Sequence edits in a minibinder designed against a Streptomyces acyl carrier protein

The target was an acyl carrier protein from an unclassified Streptomyces.

Target sequence: MTTTDEDLIRRLMDLIKERIAQAAGIDAGNLEDDVLLFPDLAPDLGIDIDAPDVHTDPQVSLDSLDILDMLVAFEESFGVRYRVAGEGAEAVSPGLIATPRRIASFILSTVPPEQVAAGLRARRPG

Starting binder sequence: SSLREQALKFVEENKEEIEKIKKLLEEYKEEKKKGSPKAEEIKEKLIKAMEEAIEKHGKAAIFHIGLALKMVGDKELVKLWKEAEKAYKKKKQ

Here is the predicted structure of the unmutated complex.
Amino acid sequence: MTTTDEDLIRRLMDLIKERIAQAAGIDAGNLEDDVLLFPDLAPDLGIDIDAPDVHTDPQVSLDSLDILDMLVAFEESFGVRYRVAGEGAEAVSPGLIATPRRIASFILSTVPPEQVAAGLRARRPG
Amino acid sequence: SSLREQALKFVEENKEEIEKIKKLLEEYKEEKKKGSPKAEEIKEKLIKAMEEAIEKHGKAAIFHIGLALKMVGDKELVKLWKEAEKAYKKKKQ
């Protein structure tokens, strides 16, 4: 991973945390990169809540529509594609979107870095 | 394919189930407009139908079902879906 990729992943995680903060009505500055976004759904979706890169926060519990709104926005901004069923069965497991770091990592692994950077430059605050 | 395209495919493949949910929504709205106590009974049936859809299609389909219902474009349906998801989580705890 290059220095440019480290900058991009940080910026993506910060964007994701801003959207989480807006959805949950909390301060983005207190959110961890590894915070579990949907703890109430996690056991039923097979997410390993004991994974070292998964941390729980009582203030964070997004519903499926909060997550979908965010994912649709990322498809539009970055050209990433999320697959839940159909083509390539289980192409997007819920684990791939469980934390800000996992979401950012998936985007950066599937979208050219310059396209990610362009999407970040086009974004408006708030 | 995009998340929206996947949801459209889900709606087409499950047309009867989605229409059942939409029918319950219209019945709910009609009774609610009348101020009828039956509105609450229909709301409970609608929430149960949504929970049953989650269980029937597998837990990962929560995202497809939610987006499909959101694409119907009815704000009340989206509100009720959030209630159904919450109720589903409580039953599985």
């Amino acid at each position: 991973m290059t220095t440019t990729d480290e900058d991009l992943i940080r910026r993506l995680m910060d964007l994701i945390k801003e959207r989480i903060a807006q959805a949950a009505g909390i301060d983005a500055g207190n959110l961890e990169d590894d915070v579990l976004l949907f703890p109430d759904l996690a056991p039923d979706l097979g997410i390993d809540i004991d994974a070292p890169d998964v941390h729980t926060d009582p203030q964070v519990s997004l519903d499926s529509l909060d997550i979908l709104d965010m994912l649709v926005a990322f498809e539009e901004s970055f050209g990433v594609r999320y697959r839940v069923a159909g083509e390539g069965a289980e192409a997007v497991s819920p684990g791939l979107i469980a934390t800000p770091r996992r979401i950012a990592s998936f985007i950066l692994s599937t979208v050219p870095p310059e396209q990610v950077a362009a999407g970040l430059r086009a974004r408006r605050p708030g | 394919s995009s998340l929206r395209e996947q949801a459209l495919k889900f709606v087409e493949e499950n047309k009867e189930e989605i229409e059942k949910i939409k029918k319950l929504l219209e019945e709910y709205k009609e009774e609610k407009k009348k101020g009828s106590p039956k509105a609450e009974e229909i709301k409970e049936k609608l929430i149960k139908a949504m929970e049953e859809a989650i269980e029937k299609h597998g837990k990962a389909a929560i995202f497809h079902i939610g987006l499909a219902l959101k694409m119907v474009g009815d704000k009340e349906l989206v509100k009720l879906w959030k209630e159904a998801e919450k109720a589903y989580k409580k039953k599985k705890q």

All structures and outcomes below were computed, and none was confirmed by measurement.

Mutant 1. The edit S2T replaced Ser2, in the loop at the binder's N-terminus, which lay against target Arg81. The mutant ranked better than the starting design and became the running best. Thr2 kept the contact with Arg81, and binder Lys59 gained one with target Pro94. Threonine retains the hydroxyl and adds a methyl group, which may have improved the fit against the long arginine side chain.

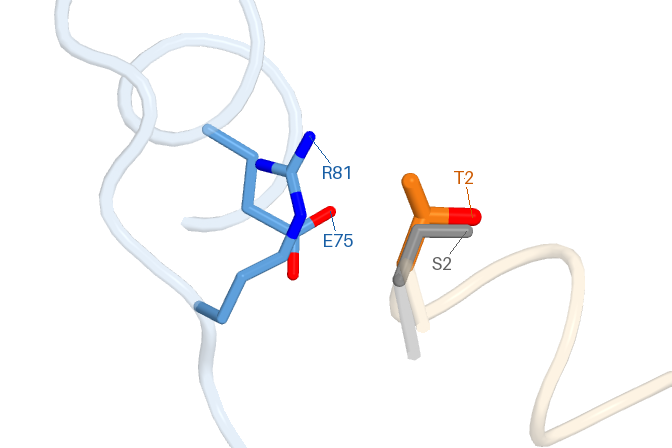
The S2T edit near target Glu75 and Arg81, with the old side chain in gray, the new one in orange and target residues in blue. These views use one predicted model apiece and draw its polar contacts as dashes; a bond that most other predictions lack is treated as absent in the text.

Mutant 2. Lys59, in the binder's fourth helix, rested on target Leu45 and Pro94 before the edit K59E. Predicted affinity decreased, and lysine was kept. Glu59 only grazed target Asp44 and Leu45. Glutamate offers less hydrocarbon for packing than lysine, and its negative charge was probably poorly suited to a position beside Asp44.

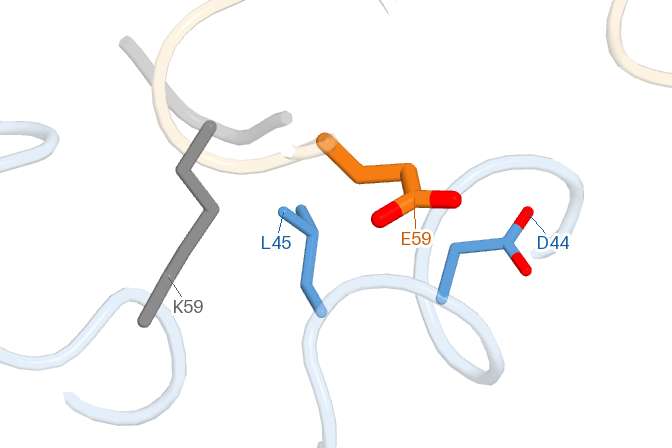
The K59E edit, shown with target Asp44 and Leu45.

Mutant 3. The edit I62L changed a fourth-helix residue that made only marginal contact with target Leu45, Ser64 and Leu68. It was predicted to stabilize the complex and was carried into the running best. Leu62 formed a backbone hydrogen bond with target Ser64, and binder Glu85 regained a hydrogen bond to that serine's backbone, seen earlier in the starting design. A leucine side chain cannot hydrogen-bond, so moving the branch point away from the main chain presumably helped by letting Ser64 sit closer.

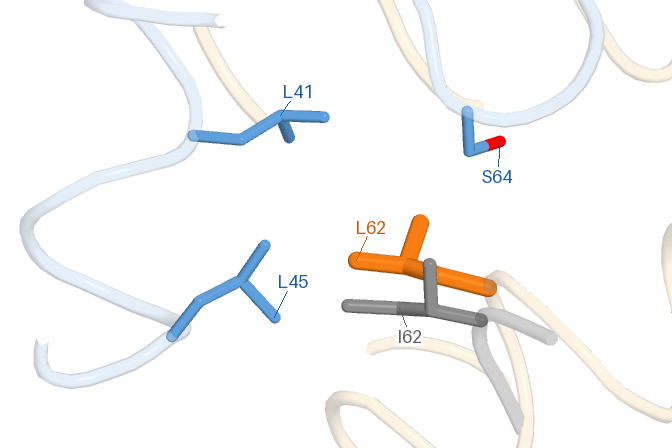
Binder position 62 in I62L, with target Leu41, Leu45 and Ser64.

Mutant 4. In K70L, leucine replaced a fourth-helix lysine that lay against target Asp69 and formed a salt bridge with it. The calculation strongly disfavored the edit, and Lys70 stayed. Leu70 had no persistent contact with the target, and the binder docked in a different pose. The charge pair, which leucine cannot form, probably helped set the binder's orientation.

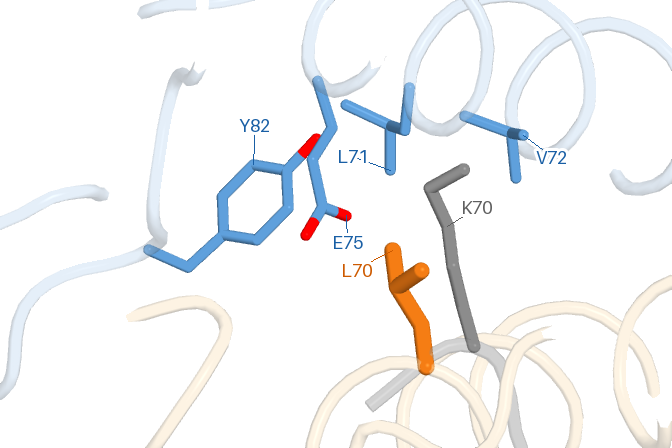
The K70L edit, with target Leu71, Val72, Glu75 and Tyr82 drawn.

Mutant 5. Phe63, also in the binder's fourth helix, sat against target Leu45, Leu68 and Val84, and was edited as F63T. This mutant ranked far below the running best and was set aside. Thr63 still touched Leu68 and Val84 but no longer reached Leu45, and binder Leu67 lost its contact with target Leu68. A small, partly polar side chain seemed unable to fill the hydrophobic space that the ring had occupied.

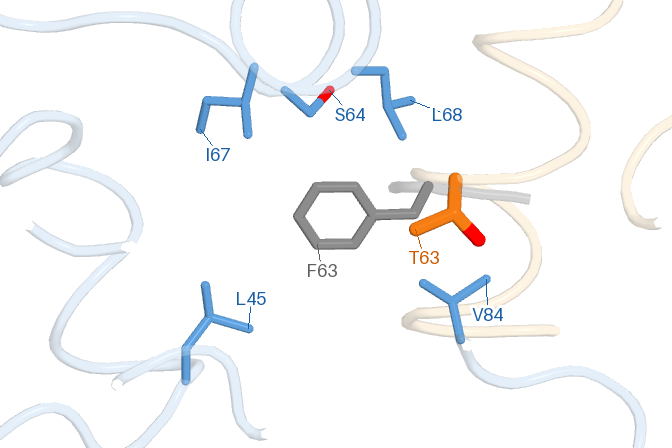
The F63T edit among target Leu45, Ser64, Ile67, Leu68 and Val84.

Mutant 6. The edit E85R reversed the charge of Glu85, in the binder's fifth helix, which hydrogen-bonded to both the side chain and the backbone of target Ser64. Binding was predicted to weaken greatly, so the running best was unchanged. Arg85 merely brushed target Leu41, Asp63 and Ser64. A carboxylate can accept hydrogen bonds from a serine's hydroxyl and amide, whereas arginine's side chain is a donor. The nearby negative charge of Asp63 apparently did not compensate.

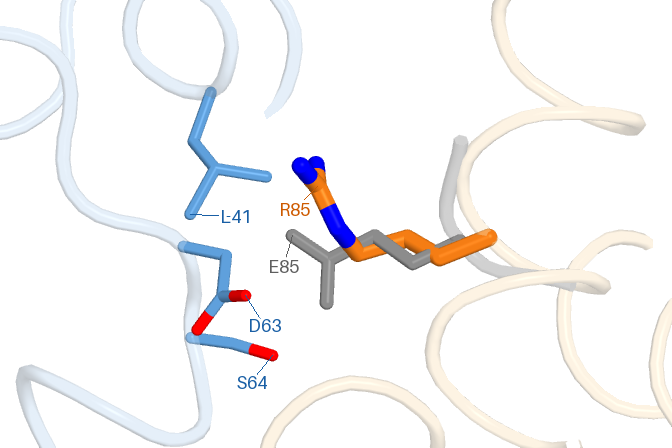
The E85R edit beside target Leu41, Asp63 and Ser64.

Mutant 7. H64F/Y88H changed two binder residues with only light contacts: His64, in the fourth helix, near target Val84 and Ala85, and Tyr88, in the fifth, near target Asp44. The pair was predicted to destabilize the complex, and neither edit was retained. Phe64 settled against Val84, while His88 remained at the fringe of Asp44. These contacts did not explain the decline, and the effects of the two edits could not be separated.

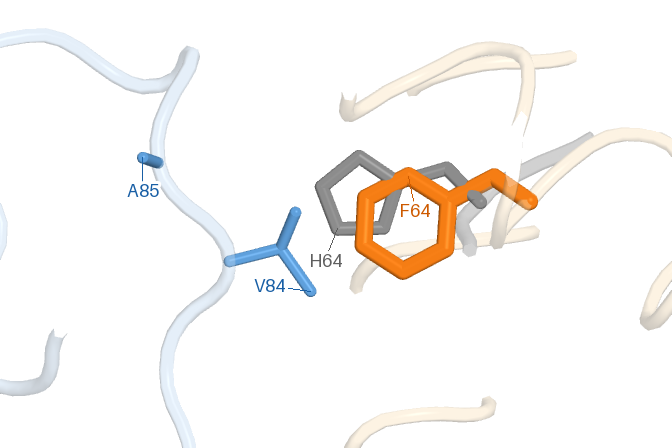
The H64F edit, shown with target Val84 and Ala85.

Mutant 8. Binder Leu62, which shared a backbone hydrogen bond with target Ser64, was replaced in L62E. Predicted affinity decreased sharply, and leucine remained. Glu62 made no lasting contact with the target. Binder Leu67 also parted from target Leu68, binder Lys89 parted from target Asp40, and binder Glu85 lost its bond to the Ser64 backbone. A carboxylate was probably costly to place so near the target's leucines and so close to Glu85.

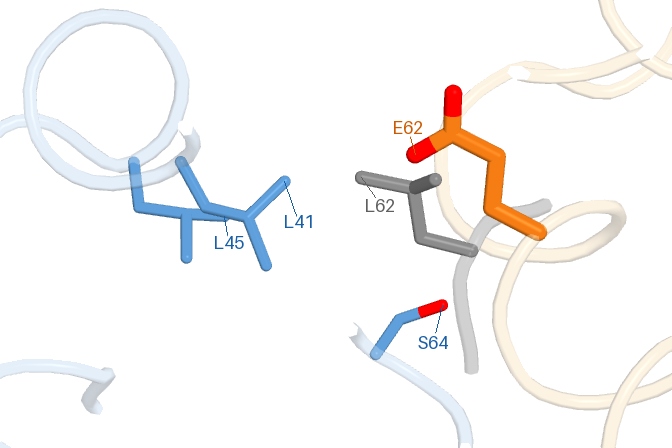
The L62E edit, with target Leu41, Leu45 and Ser64.

Mutant 9. The edit K82Y replaced binder Lys82, in the fifth helix, which lay along target Asp63 and Leu65 and formed a salt bridge with Asp63. The mutant ranked much worse and was dropped. The model could not place this binder on the target with confidence, so its contacts could not be interpreted. The loss of a flexible, positive side chain facing an acidic loop was a plausible cause.

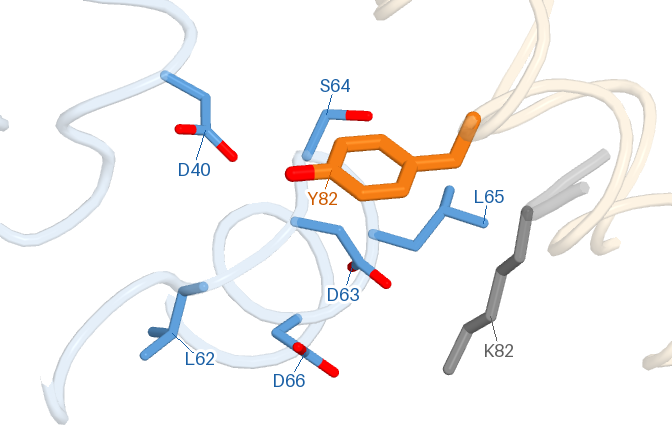
The K82Y edit, with target Asp40, Leu62, Asp63, Ser64, Leu65 and Asp66.

Mutant 10. F63H/E85D altered both binder Phe63, which contacted target Leu45, Leu68 and Val84, and binder Glu85, the hydrogen-bond partner of target Ser64. The combination was heavily disfavored by the calculation and was not kept. No reliable docking arrangement emerged. Histidine is more polar than phenylalanine and aspartate is shorter than glutamate, so either could have been responsible, and this mutant did not distinguish between them.

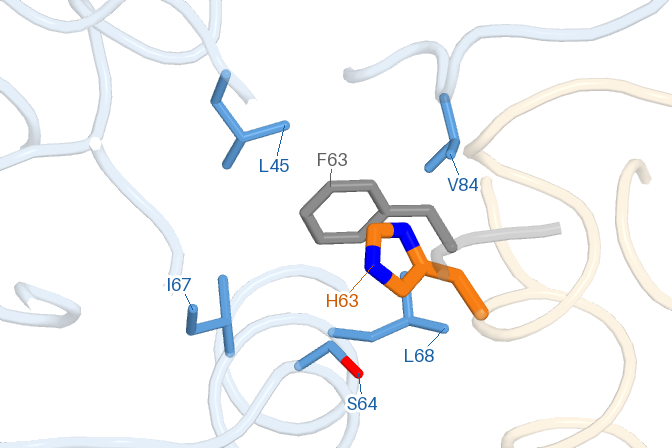
The F63H edit, with target Leu45, Ser64, Ile67, Leu68 and Val84.

Mutant 11. In V78F, an aromatic ring replaced a valine in the binder's fifth helix that had only skimmed target Leu65. A large destabilization of the complex was predicted, and Val78 was retained. Phe78 contacted target Leu68 and Val72, but with the binder in a different pose. The ring was probably too bulky for the original arrangement, and its new hydrophobic contacts did not make up for the shift.

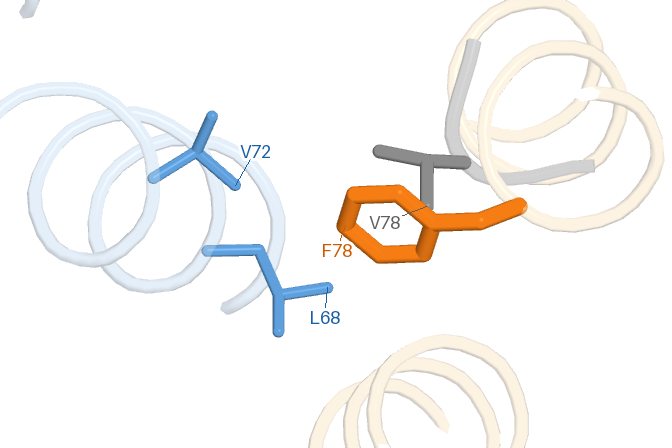
The V78F edit, shown with target Leu68 and Val72.

Mutant 12. Lys92, near the end of the binder's fifth helix, was in slight contact with target Asp44 before the edit K92E. The mutant ranked worse than the running best and was not carried forward. Glu92 had no regular target partner, although binder Val78 gained a contact with target Leu65. Electrostatic forces act beyond direct contact, so even a peripheral charge reversal may have been unfavorable near this acidic surface.

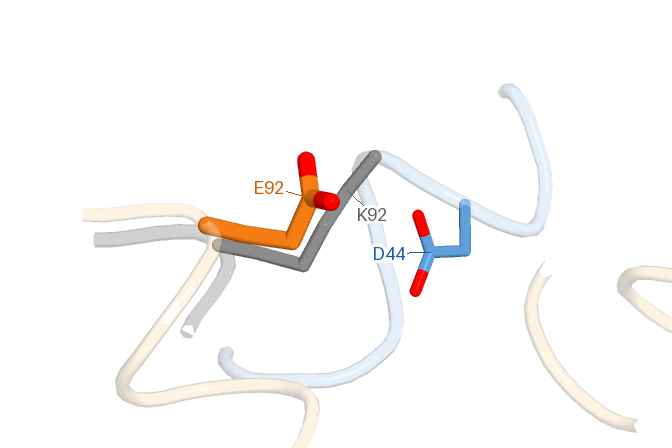
The K92E edit, with target Asp44.

Mutant 13. The edit L3R replaced a leucine in the binder's first helix that nestled among target Leu71, Val72, Glu75, Tyr82 and Val84 and shared a backbone hydrogen bond with Glu75. It was predicted to weaken binding severely, and Leu3 was kept. The position of the mutant binder on the target was uncertain. Despite the nearby Glu75, the site was mostly hydrophobic and probably could not accommodate a long, charged side chain.

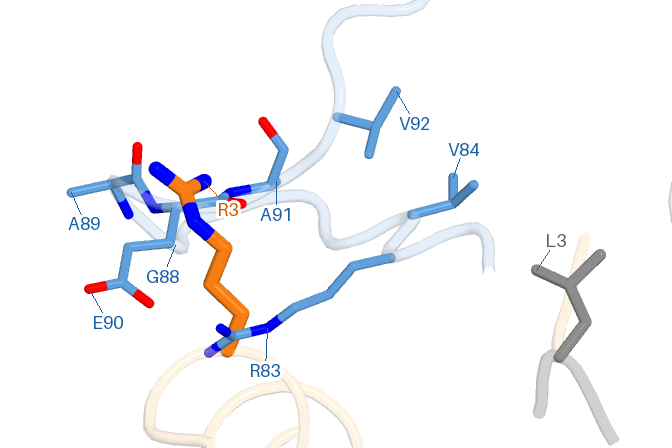
The L3R edit, with target Arg83, Val84 and the stretch from Gly88 to Val92.

Mutant 14. E85S/Y88L shortened binder Glu85, which hydrogen-bonded to target Ser64, and removed the ring of binder Tyr88, which lightly touched target Asp44. Predicted affinity fell steeply, and both edits were discarded. The binder adopted another pose, in which Ser85 met target Leu65 and Leu88 had no consistent partner. Loss of the Ser64 hydrogen bonds was a likely contributor, as in mutant 6, although a role for Y88L could not be excluded.

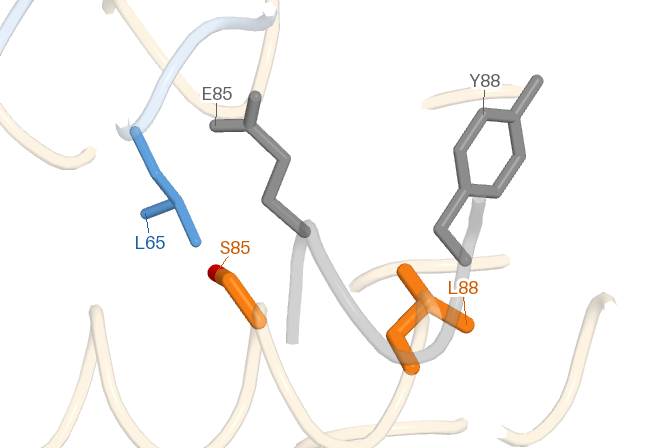
The E85S/Y88L mutant, shown with target Leu65.

Mutant 15. Binder His64, in loose contact with target Val84 and Ala85, was edited alone in H64Y. The ranking was essentially unchanged, and the running best kept its histidine. Tyr64 lay against Ala85 and hydrogen-bonded to its backbone. The added bond may have done little more than replace bonds to water, which would explain why closer contact with this loop brought no clear gain.

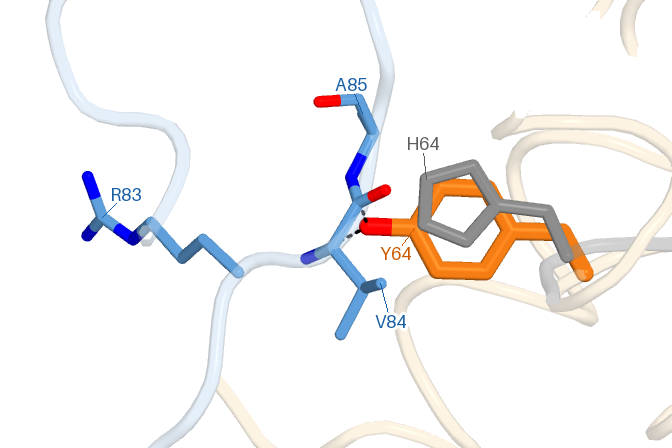
The H64Y edit beside target Arg83, Val84 and Ala85.

Mutant 16. The edit E85D, now on its own, removed one methylene from the binder glutamate that hydrogen-bonded to target Ser64. The calculation disfavored it by a wide margin, and Glu85 remained. Asp85 held no stable target contact. Binder Leu62, Phe63 and Trp81 lost their contacts with target Ser64, Leu45 and Leu65, respectively, while binder Ala60 gained one with target Ala85. Because the charge was preserved, the position appeared to need the reach of glutamate as well. This edit alone could also have accounted for the result of mutant 10.

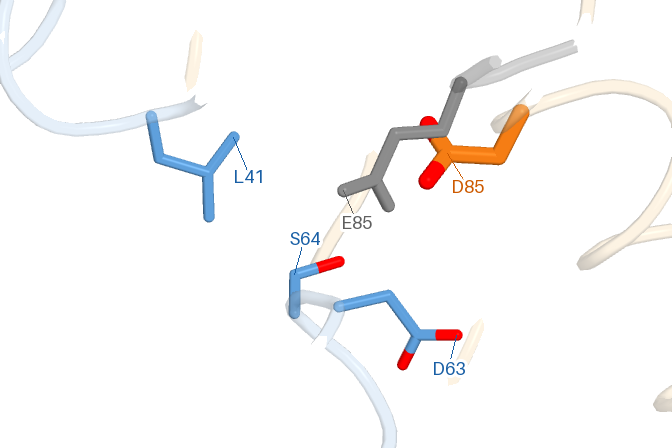
The E85D edit, with target Leu41, Asp63 and Ser64.

Mutant 17. T2H/K82S replaced binder Thr2, which rested on target Arg81, and binder Lys82, which contacted target Leu65 and formed a salt bridge with target Asp63. The mutant ranked far worse, leaving the running best in place. His2 kept the Arg81 contact and added a hydrogen bond to it, and binder Ser1 hydrogen-bonded to target Glu75. Ser82, however, scarcely reached Asp63 or Leu65, and binder Lys70 exchanged its packing on target Asp69 for target Leu65. The missing salt bridge was the likelier cause, in line with mutant 9, but neither edit was tested alone.

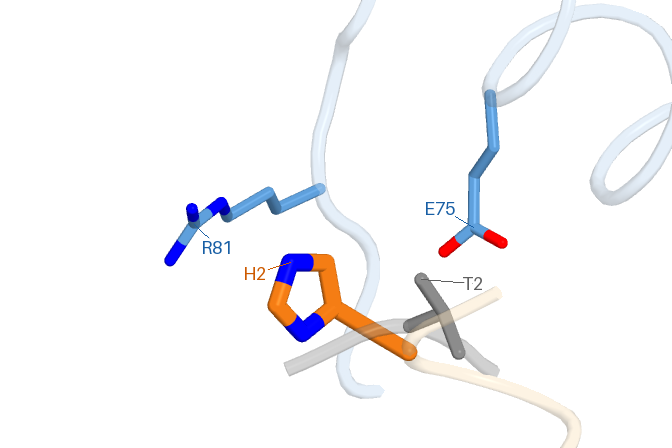
The T2H edit, with target Glu75 and Arg81.

Mutant 18. K82R/Y88W changed binder Lys82, which paired with target Asp63 and lay along target Leu65, together with binder Tyr88, at the edge of target Asp44. Binding was predicted to strengthen, and the mutant became the running best. Arg82 kept the lysine's contacts and added a salt bridge to target Asp66, while Trp88 made fuller contact with Asp44. Arginine's broad charged group can span neighboring carboxylates, and tryptophan offers a larger ring surface. Either edit, or both, may have produced the gain.

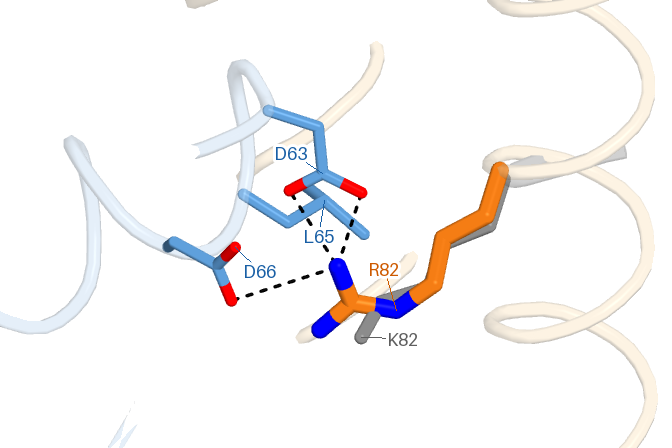
The K82R edit, with target Asp63, Leu65 and Asp66.

The best design overall was mutant 18, which carried S2T/I62L/K82R/Y88W. It ranked far better than the starting design, and its interface was predicted with confidence.

Final binder sequence: STLREQALKFVEENKEEIEKIKKLLEEYKEEKKKGSPKAEEIKEKLIKAMEEAIEKHGKAALFHIGLALKMVGDKELVKLWREAEKAWKKKKQ

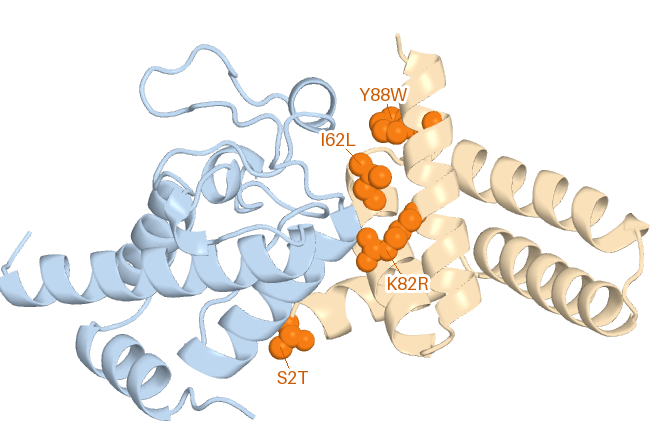
The whole final complex, with the target in pale blue, the binder in pale orange and side chains that differ from the start as orange spheres.

For this target, the predictions favored hydrophobic anchors flanked by well-placed polar groups. Binder Leu3 occupied the site formed by target Leu71, Val72, Tyr82 and Val84, and binder Phe63 covered target Leu45, Ile67, Leu68 and Val84. Both appeared to need sizeable nonpolar side chains. Target Ser64 was best met by leucine at binder position 62 and by glutamate at 85, where even aspartate was strongly disfavored.

Around these anchors, the calculation favored long, positive side chains on the binder: Lys70 opposite target Asp69, lysine or arginine at 82 opposite target Asp63, and lysines at 59 and 92 near target Asp44. Threonine was preferred to serine at binder position 2. Trp88 was compatible with the best design, although its own contribution was not isolated, and position 64 accepted histidine or tyrosine about equally.

The predictions argued against a charged residue at binder position 3, a small polar one at 63, glutamate at 59, 62 or 92, a bulky ring at 78, and loss of the positive charge at 70 or 82. New contacts elsewhere did not offset the predicted cost of disturbing the anchors, salt bridges or hydrogen bonds to target Ser64.